The starting design is an 88-residue helical minibinder, set against a DUF2922 domain-containing protein from Candidatus Epulonipiscium sp. Every structure and binding effect described here comes from computation, and none has been measured at the bench.

The target sequence, possibly one domain of the protein: MEKKILQMIFKTQDGSAMTLSLGDLKENLTESEISTVMDEIVAKRLFASNKGAVAAKDKARFVTQTVEEIAI

The starting binder: SRRMLRKLRQAAALAAVAVRLGLRGTVEQALRAFRRARRRAEEEGEEIDLDDDFDPDEFERFLEDYLRNPSERARRRAERYLDLLAEQ

This is the structural model for those sequences.
């Protein structure tokens, strides 16, 4: 079984990182769609951490987890 | 409290982002989180006023409708919700 998640990584005002993880990817997302949403998150100040408001996008990546059960 | 309303705003924002990206499973989880945050605010007597034009009942129905029948139009409507949730 494979699960694929999107990590959207931002820099906060103090220079730390904040990650939004969204799971259950069933469709292909384009770089443009992800970048546009990340820009919107920054511009609209939709999220903050204890290290301050999200100030800039940094990077995005897919993380894939494969689960294989062993018959016992 | 202002902290509780901020958490509610961020839960709504996450749900709308999930709709924008077409992440159906994340929308379901985000709807549950939004409902939980809303109940906690109401239990503490907080008046839910995230924006003059933001109606939490209509927002929950929007998410439920998306889960029943995902559409590209819903993705564009989610963008408008993100505008309403924006901090000034």

The binder's first helix lies along a largely hydrophobic surface. Its Q10, A13 and L14 gather around target F47, V17 rests on target I41, and L21 meets target L29 and V37, while R20 forms a salt bridge with target E40. From the binder's fourth helix, D83 pairs with target K44. All mutations below are in the binder, and target residues are labeled as such.

Trial 1, A13K, leaves predicted affinity about where it was. The lysine keeps alanine's contacts with target L46 and F47 and adds a hydrogen bond to the backbone of target L46. Meanwhile, E87 loses its backbone hydrogen bond with target K44, so gains and losses may cancel.

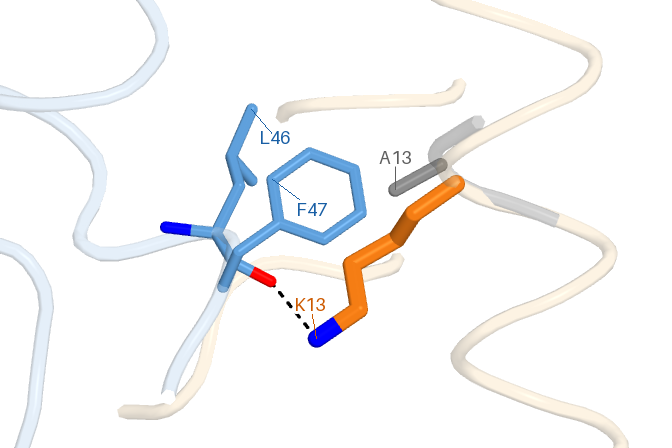
A13K beside target L46 and F47, with the old side chain in gray, the new one in orange and target residues in blue. Here and below, any dashes link polar atoms that lie close in one sampled model; a bond that most other predictions lack is treated as absent in the text.

Trial 2 combines A13M, L23M and D83N, and is predicted to bind more weakly. In the loop after helix 1, M23 reaches further, to target L6 and G23. However, N83 reduces the salt bridge with target K44 to a hydrogen bond, and Q10 leaves target F47. Those losses may outweigh the extra reach.

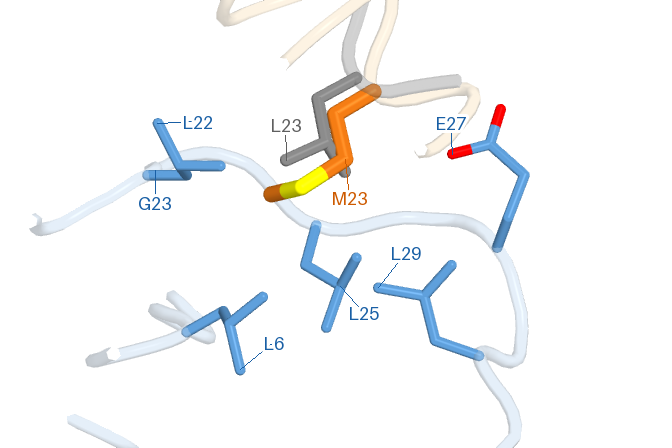
L23M with target L6, L22, G23 and L25.

In trial 3, R75M in helix 4 is computed to be unfavorable. Arginine only grazes target E27 and E33, and methionine merely brushes target K26. A positive charge near those glutamates may help, though such faint contacts explain little.

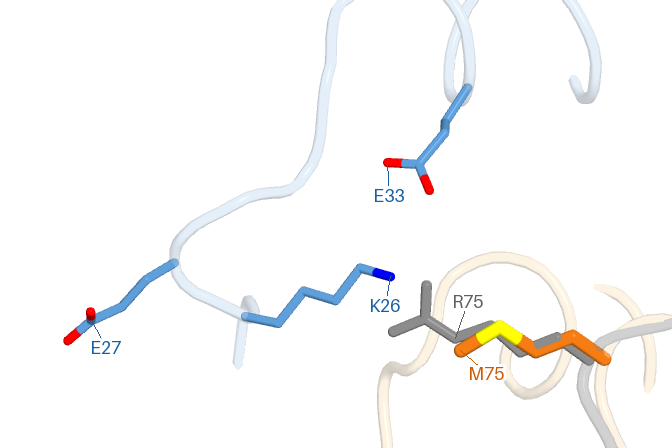
R75M near target K26, E27 and E33.

Trial 4 brings R6E, E79Y and L85W, and predicted affinity decreases sharply. Y79 removes a negative charge near target E40, but neither new ring makes much contact, and position 6 has no lasting partner before or after. A13 also slips off target L46. These modest changes don't account for so large a drop.

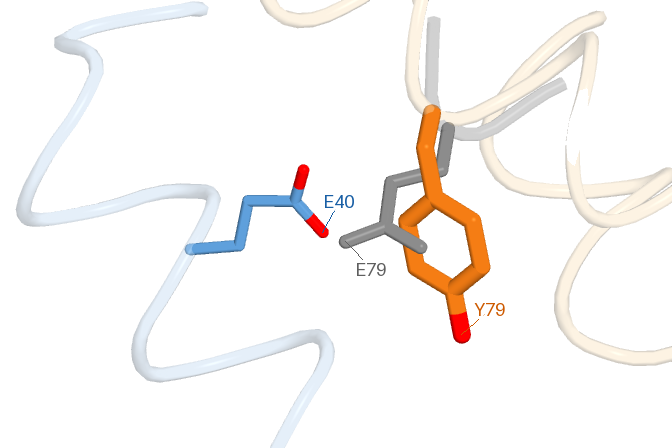
E79Y next to target E40.

With L21A, L85Q and E87R, trial 5 is strongly disfavored by the calculation. No reliable binding arrangement emerges, so there are no new contacts to read. Alanine is probably too short to replace leucine against target L29 and V37, although the other mutations may contribute.

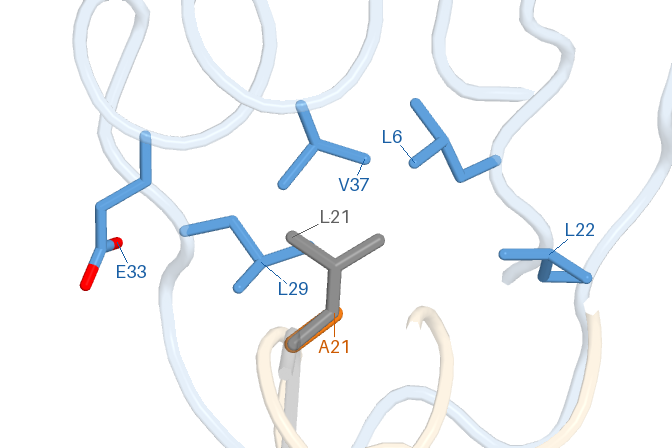
L21A overlaid on the earlier design's pose, near target L29, E33 and V37.

Trial 6, G25K in helix 2, makes little difference to predicted binding. Glycine hardly reaches target D24, whereas lysine forms a salt bridge with it. Surface charge pairs often gain little over contact with water, which may be the case here.

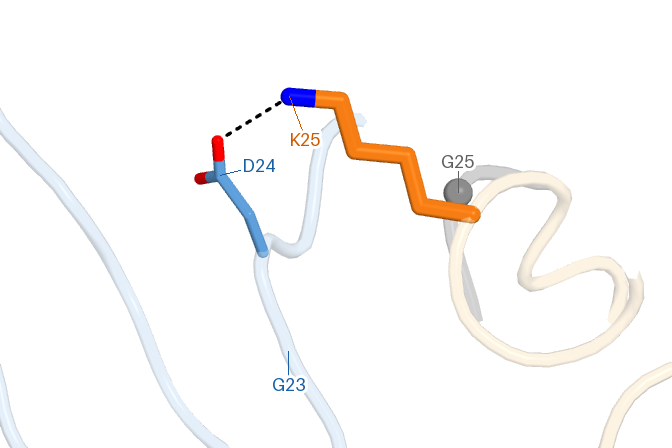
G25K with target G23 and D24.

Trial 7 makes A13L, D83Q and E87F, a set predicted to diminish binding greatly. L13 still touches target L46 and F47, but Q10 and L14 both lose target F47, perhaps through crowding. Q83 trades the salt bridge with target K44 for a hydrogen bond, and the backbone bond from position 87 shifts from target K44 to R45.

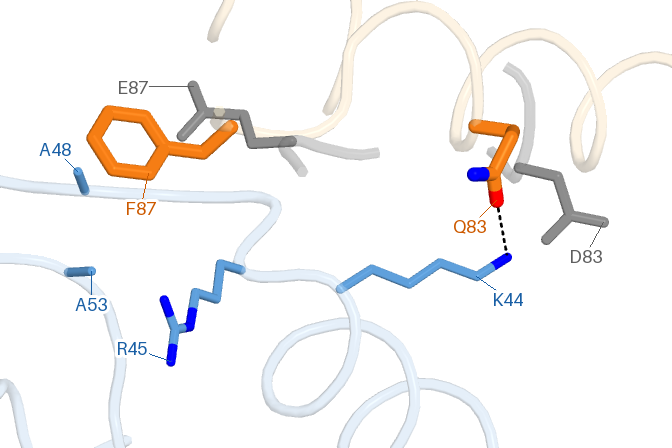
E87F and D83Q around target K44 and R45.

In trial 8, A13D, V17L and L85M are together computed to be highly unfavorable. D13 puts a carboxylate against hydrophobic target L46 and F47, where shedding water is likely costly. L17 exchanges target I41 for target V37 and F47, and L21 loses target L29. M85 finds no stable partner.

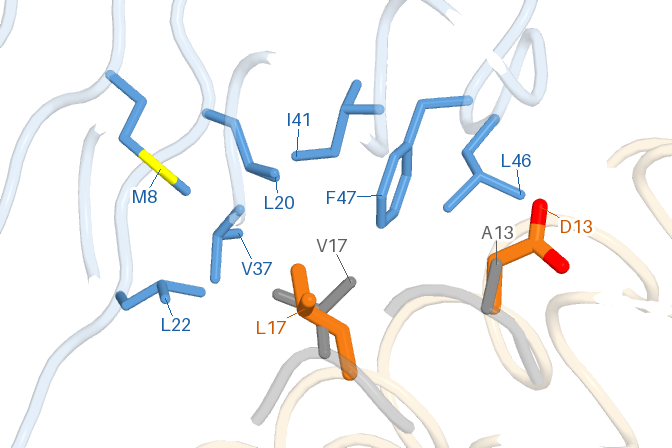
V17L and A13D among target V37, I41, L46 and F47.

Trial 9 is L21V alone, and it is predicted to bind far more weakly. Valine keeps target V37 but no longer reaches target L29, and neighboring R20 loses its hold on target V37. Since both side chains are hydrophobic, leucine's length and shape seem to be what matter.

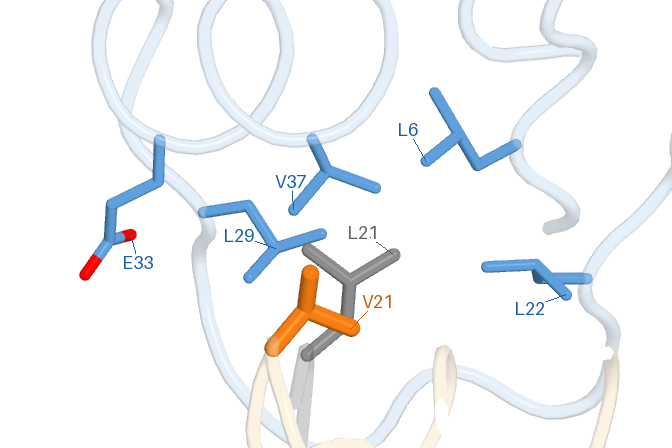
L21V facing target L29 and V37.

Trial 10, Q10N, is predicted to boost binding. Asparagine, one carbon shorter, stays against target F47 and adds a hydrogen bond to the backbone of target A48. Nearby, R6 settles onto target A48 and S49. The shorter side chain seems to place its amide better along this target loop, and the variant becomes the best design so far.

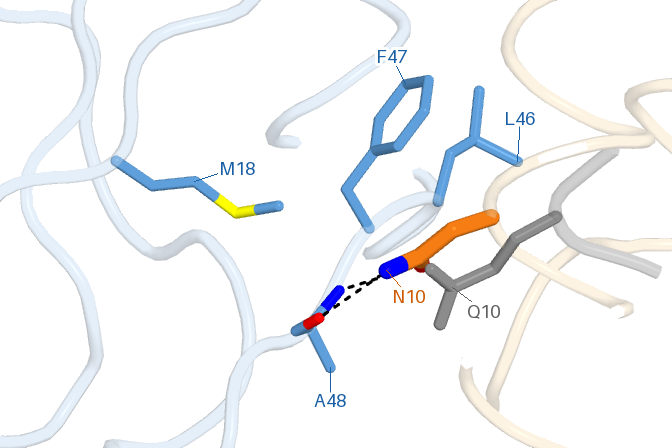
Q10N beside target F47 and A48.

Building on that design, trial 11 introduces R9L, N10T and E87D, and predicted affinity decreases. Threonine keeps target F47 but drops the bond to target A48. L9 cannot replace arginine's hydrogen bond to the backbone of target R45, and D87 lets go of target K44. Any of these lost links could be responsible.

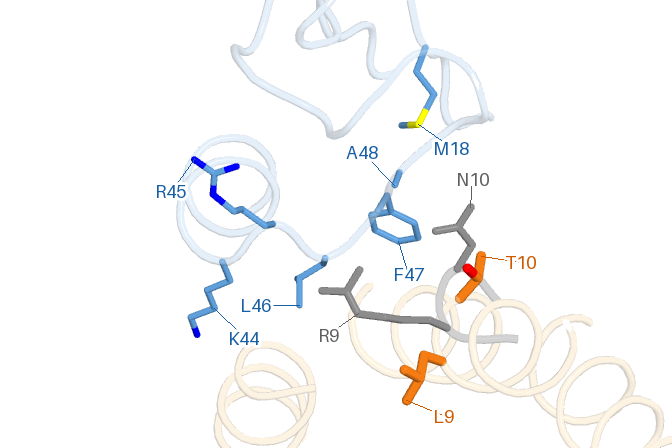
N10T and R9L along target R45, F47 and A48.

Trial 12 repeats G25K, now with N10 present, and the calculation shows no real preference. This time lysine leans on target D24 without a salt bridge, while L21 loses a backbone hydrogen bond to target K26. Glycine stays.

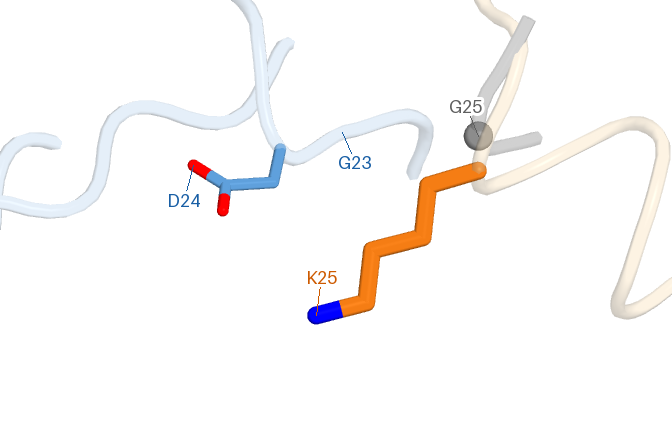
G25K alongside target G23 and D24.

Trial 13 combines N10Y, A13Y and L82R, and is computed to be very unfavorable. The binder can no longer be placed with confidence. The tyrosines may overcrowd target L46 and F47, where smaller residues sat, and arginine puts a charge where leucine met target L46.

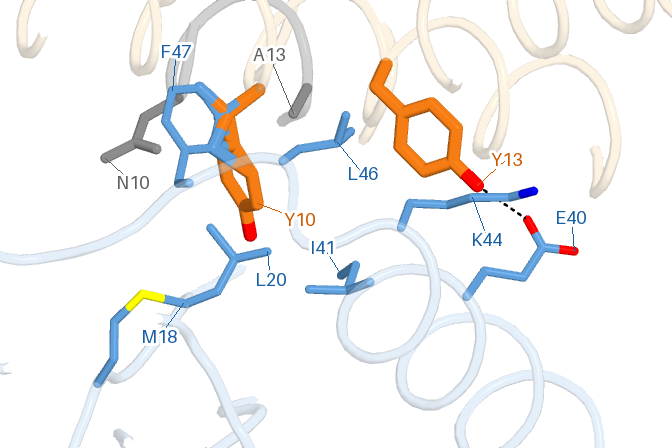
N10Y and A13Y with target L46 and F47.

In trial 14, R6M, V17F and E87Q are predicted to diminish binding. M6 retains target A48 and S49, but Q87 loses the backbone bond with target K44. F17 keeps target V37 and I41 and adds target E40, yet A13 loses target L46 and L21 loses target L29. The larger ring may be propping its neighbors away.

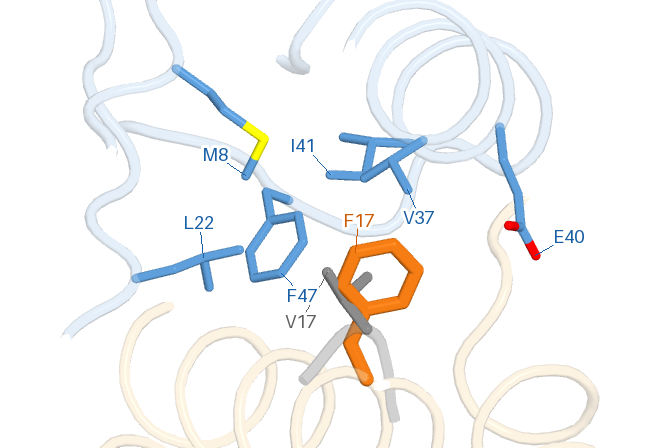
V17F against target V37, E40 and I41.

Trial 15, A78M in helix 4, is disfavored by the calculation. Neither residue makes lasting contact with the target, though T26 loses its contact with target L22. The cause is unclear, but added bulk might disturb how the binder's own helices fit together.

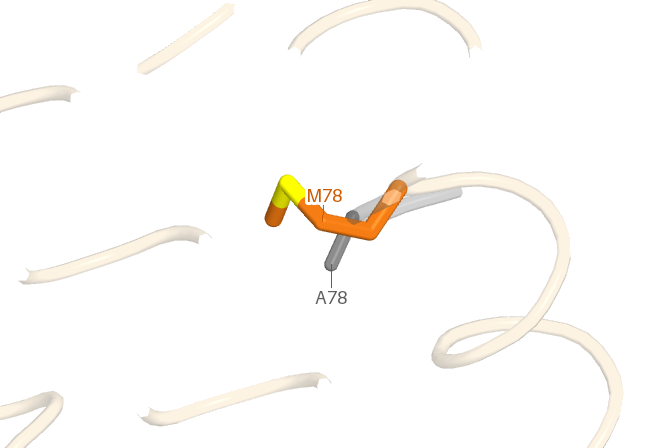
A78M, with no target residue close enough to show.

With R6I, N10E and L14R, trial 16 is predicted to bind more weakly. E10 preserves asparagine's contacts, and R14 keeps target F47 while adding target L22 and a hydrogen bond to the backbone of target S21. I6, however, gives up target A48 and S49. That loss, or the cost of placing charges beside target F47, may outweigh the gains.

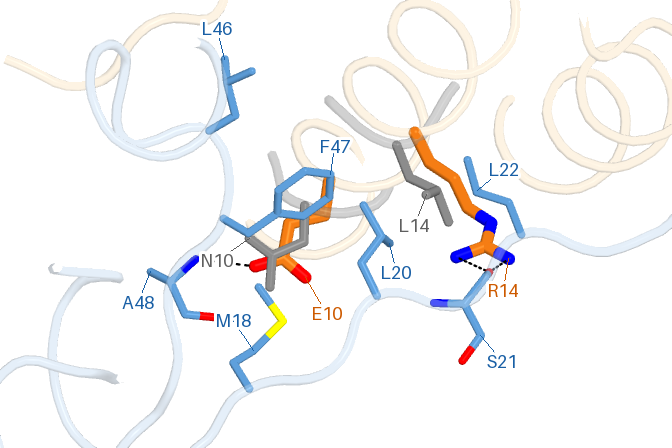
N10E and L14R near target S21, L22, F47 and A48.

Trial 17 makes T26E, Q29R and F62E, and predicted affinity increases. In helix 2, E26 keeps threonine's contact with target L22 and its hydrogen bond to the backbone of target G23, and now also rests against that glycine, despite the like charge of target D24 nearby. Binder R29 and E62, like the residues they replace, make no persistent target contact. Elsewhere, R6 gains target N50, L14 gains target L22 and R20 regains target V37, while helix 4 loses some contacts. The binder may be settling differently, but no single mutation can take the credit. All three carry forward into the best design so far.

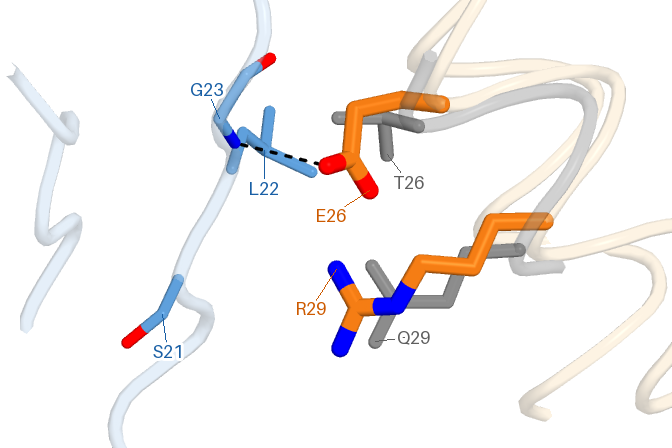
T26E and Q29R with target S21, L22 and G23.

Trial 18, L21W, is computed to be unfavorable. Tryptophan keeps target L29 and V37 and spreads to target L6, M8, L22 and I34. But the backbone bond to target K26 disappears, V17 loses target F47 and R20 loses target V37. The big ring appears to win its contacts at the expense of the rest of the helix.

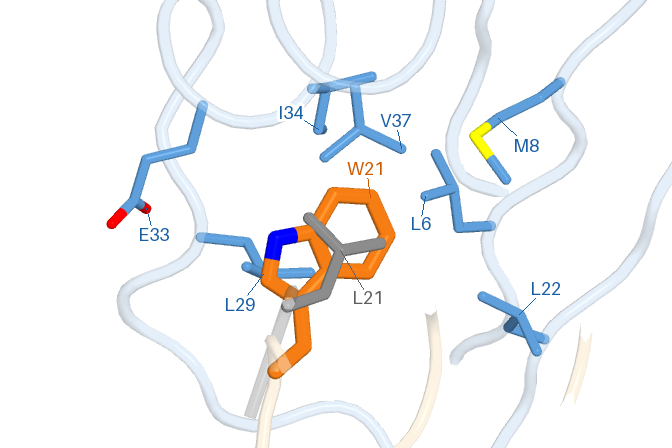
L21W among target L6, M8, L22, L29, I34 and V37.

Trial 19 combines R20F, L21E and L85A, and predicted affinity decreases steeply. The calculation finds no dependable placement for the binder. Plausibly, F20 forfeits the salt bridge with target E40 while E21 forces a charge toward hydrophobic target L29 and V37.

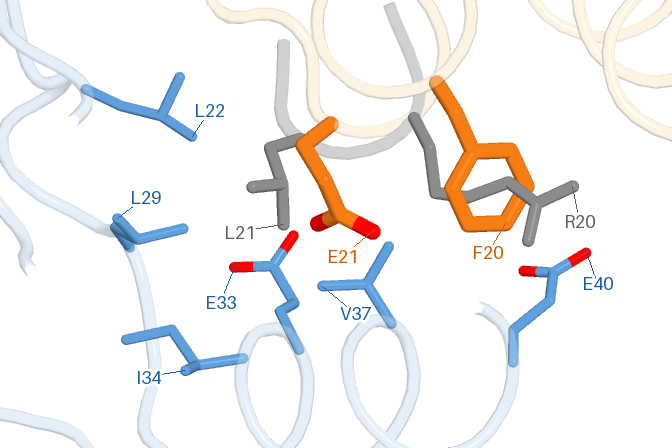
L21E and R20F overlaid on the earlier design's pose, near target L29, V37 and E40.

The best design overall comes from trial 17 and carries Q10N, T26E, Q29R and F62E. Its interface is modelled with confidence, and it is predicted to bind far more tightly than the starting design.

Its sequence: SRRMLRKLRNAAALAAVAVRLGLRGEVERALRAFRRARRRAEEEGEEIDLDDDFDPDEFERELEDYLRNPSERARRRAERYLDLLAEQ

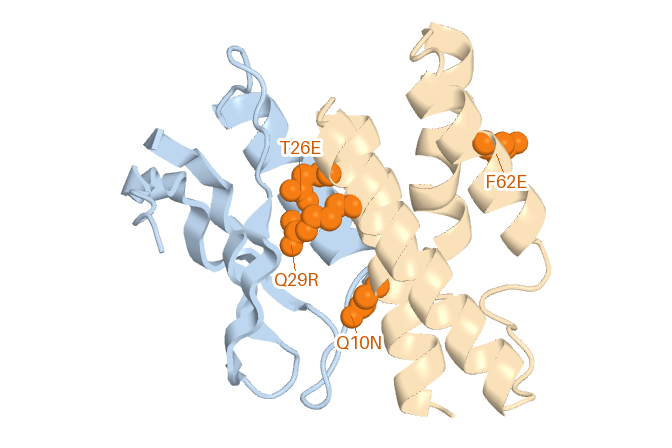
The final complex, with the target in pale blue, the binder in pale orange and side chains that differ from the start as orange spheres.

Against this target, the predictions favor a helix with closely fitted hydrophobic side chains: A13 and L14 at target F47, V17 at target V37 and I41, and L21 at target L29 and V37, followed by loop residue L23 on target L22 and L25. The evidence is clearest at position 21, where leucine is preferred to both valine and tryptophan. Position 13 tolerates lysine, so it need not be tiny, but no replacement tried there brings a gain.

Around that core, the predictions favor polar side chains that meet the target's backbone, above all asparagine at 10 for target A48. Glutamate at 26 plays a similar part at target G23, though it is favored only as a set with binder R29 and E62. The best design also keeps R6 along target A48 to N50, salt bridges from R20 to target E40 and from D83 to target K44, and the backbone bond from E87 to target K44, none of which is tested alone.

The calculations argue against resizing L21 or putting methionine at 75 or 78. Less certainly, since the evidence comes from combined mutations, they discourage aromatic rings at 10, 13 and 17 and acids at 13 and 21. An added salt bridge or broader contact does not by itself raise predicted affinity, so each mutation is best judged along with what happens to its neighbors.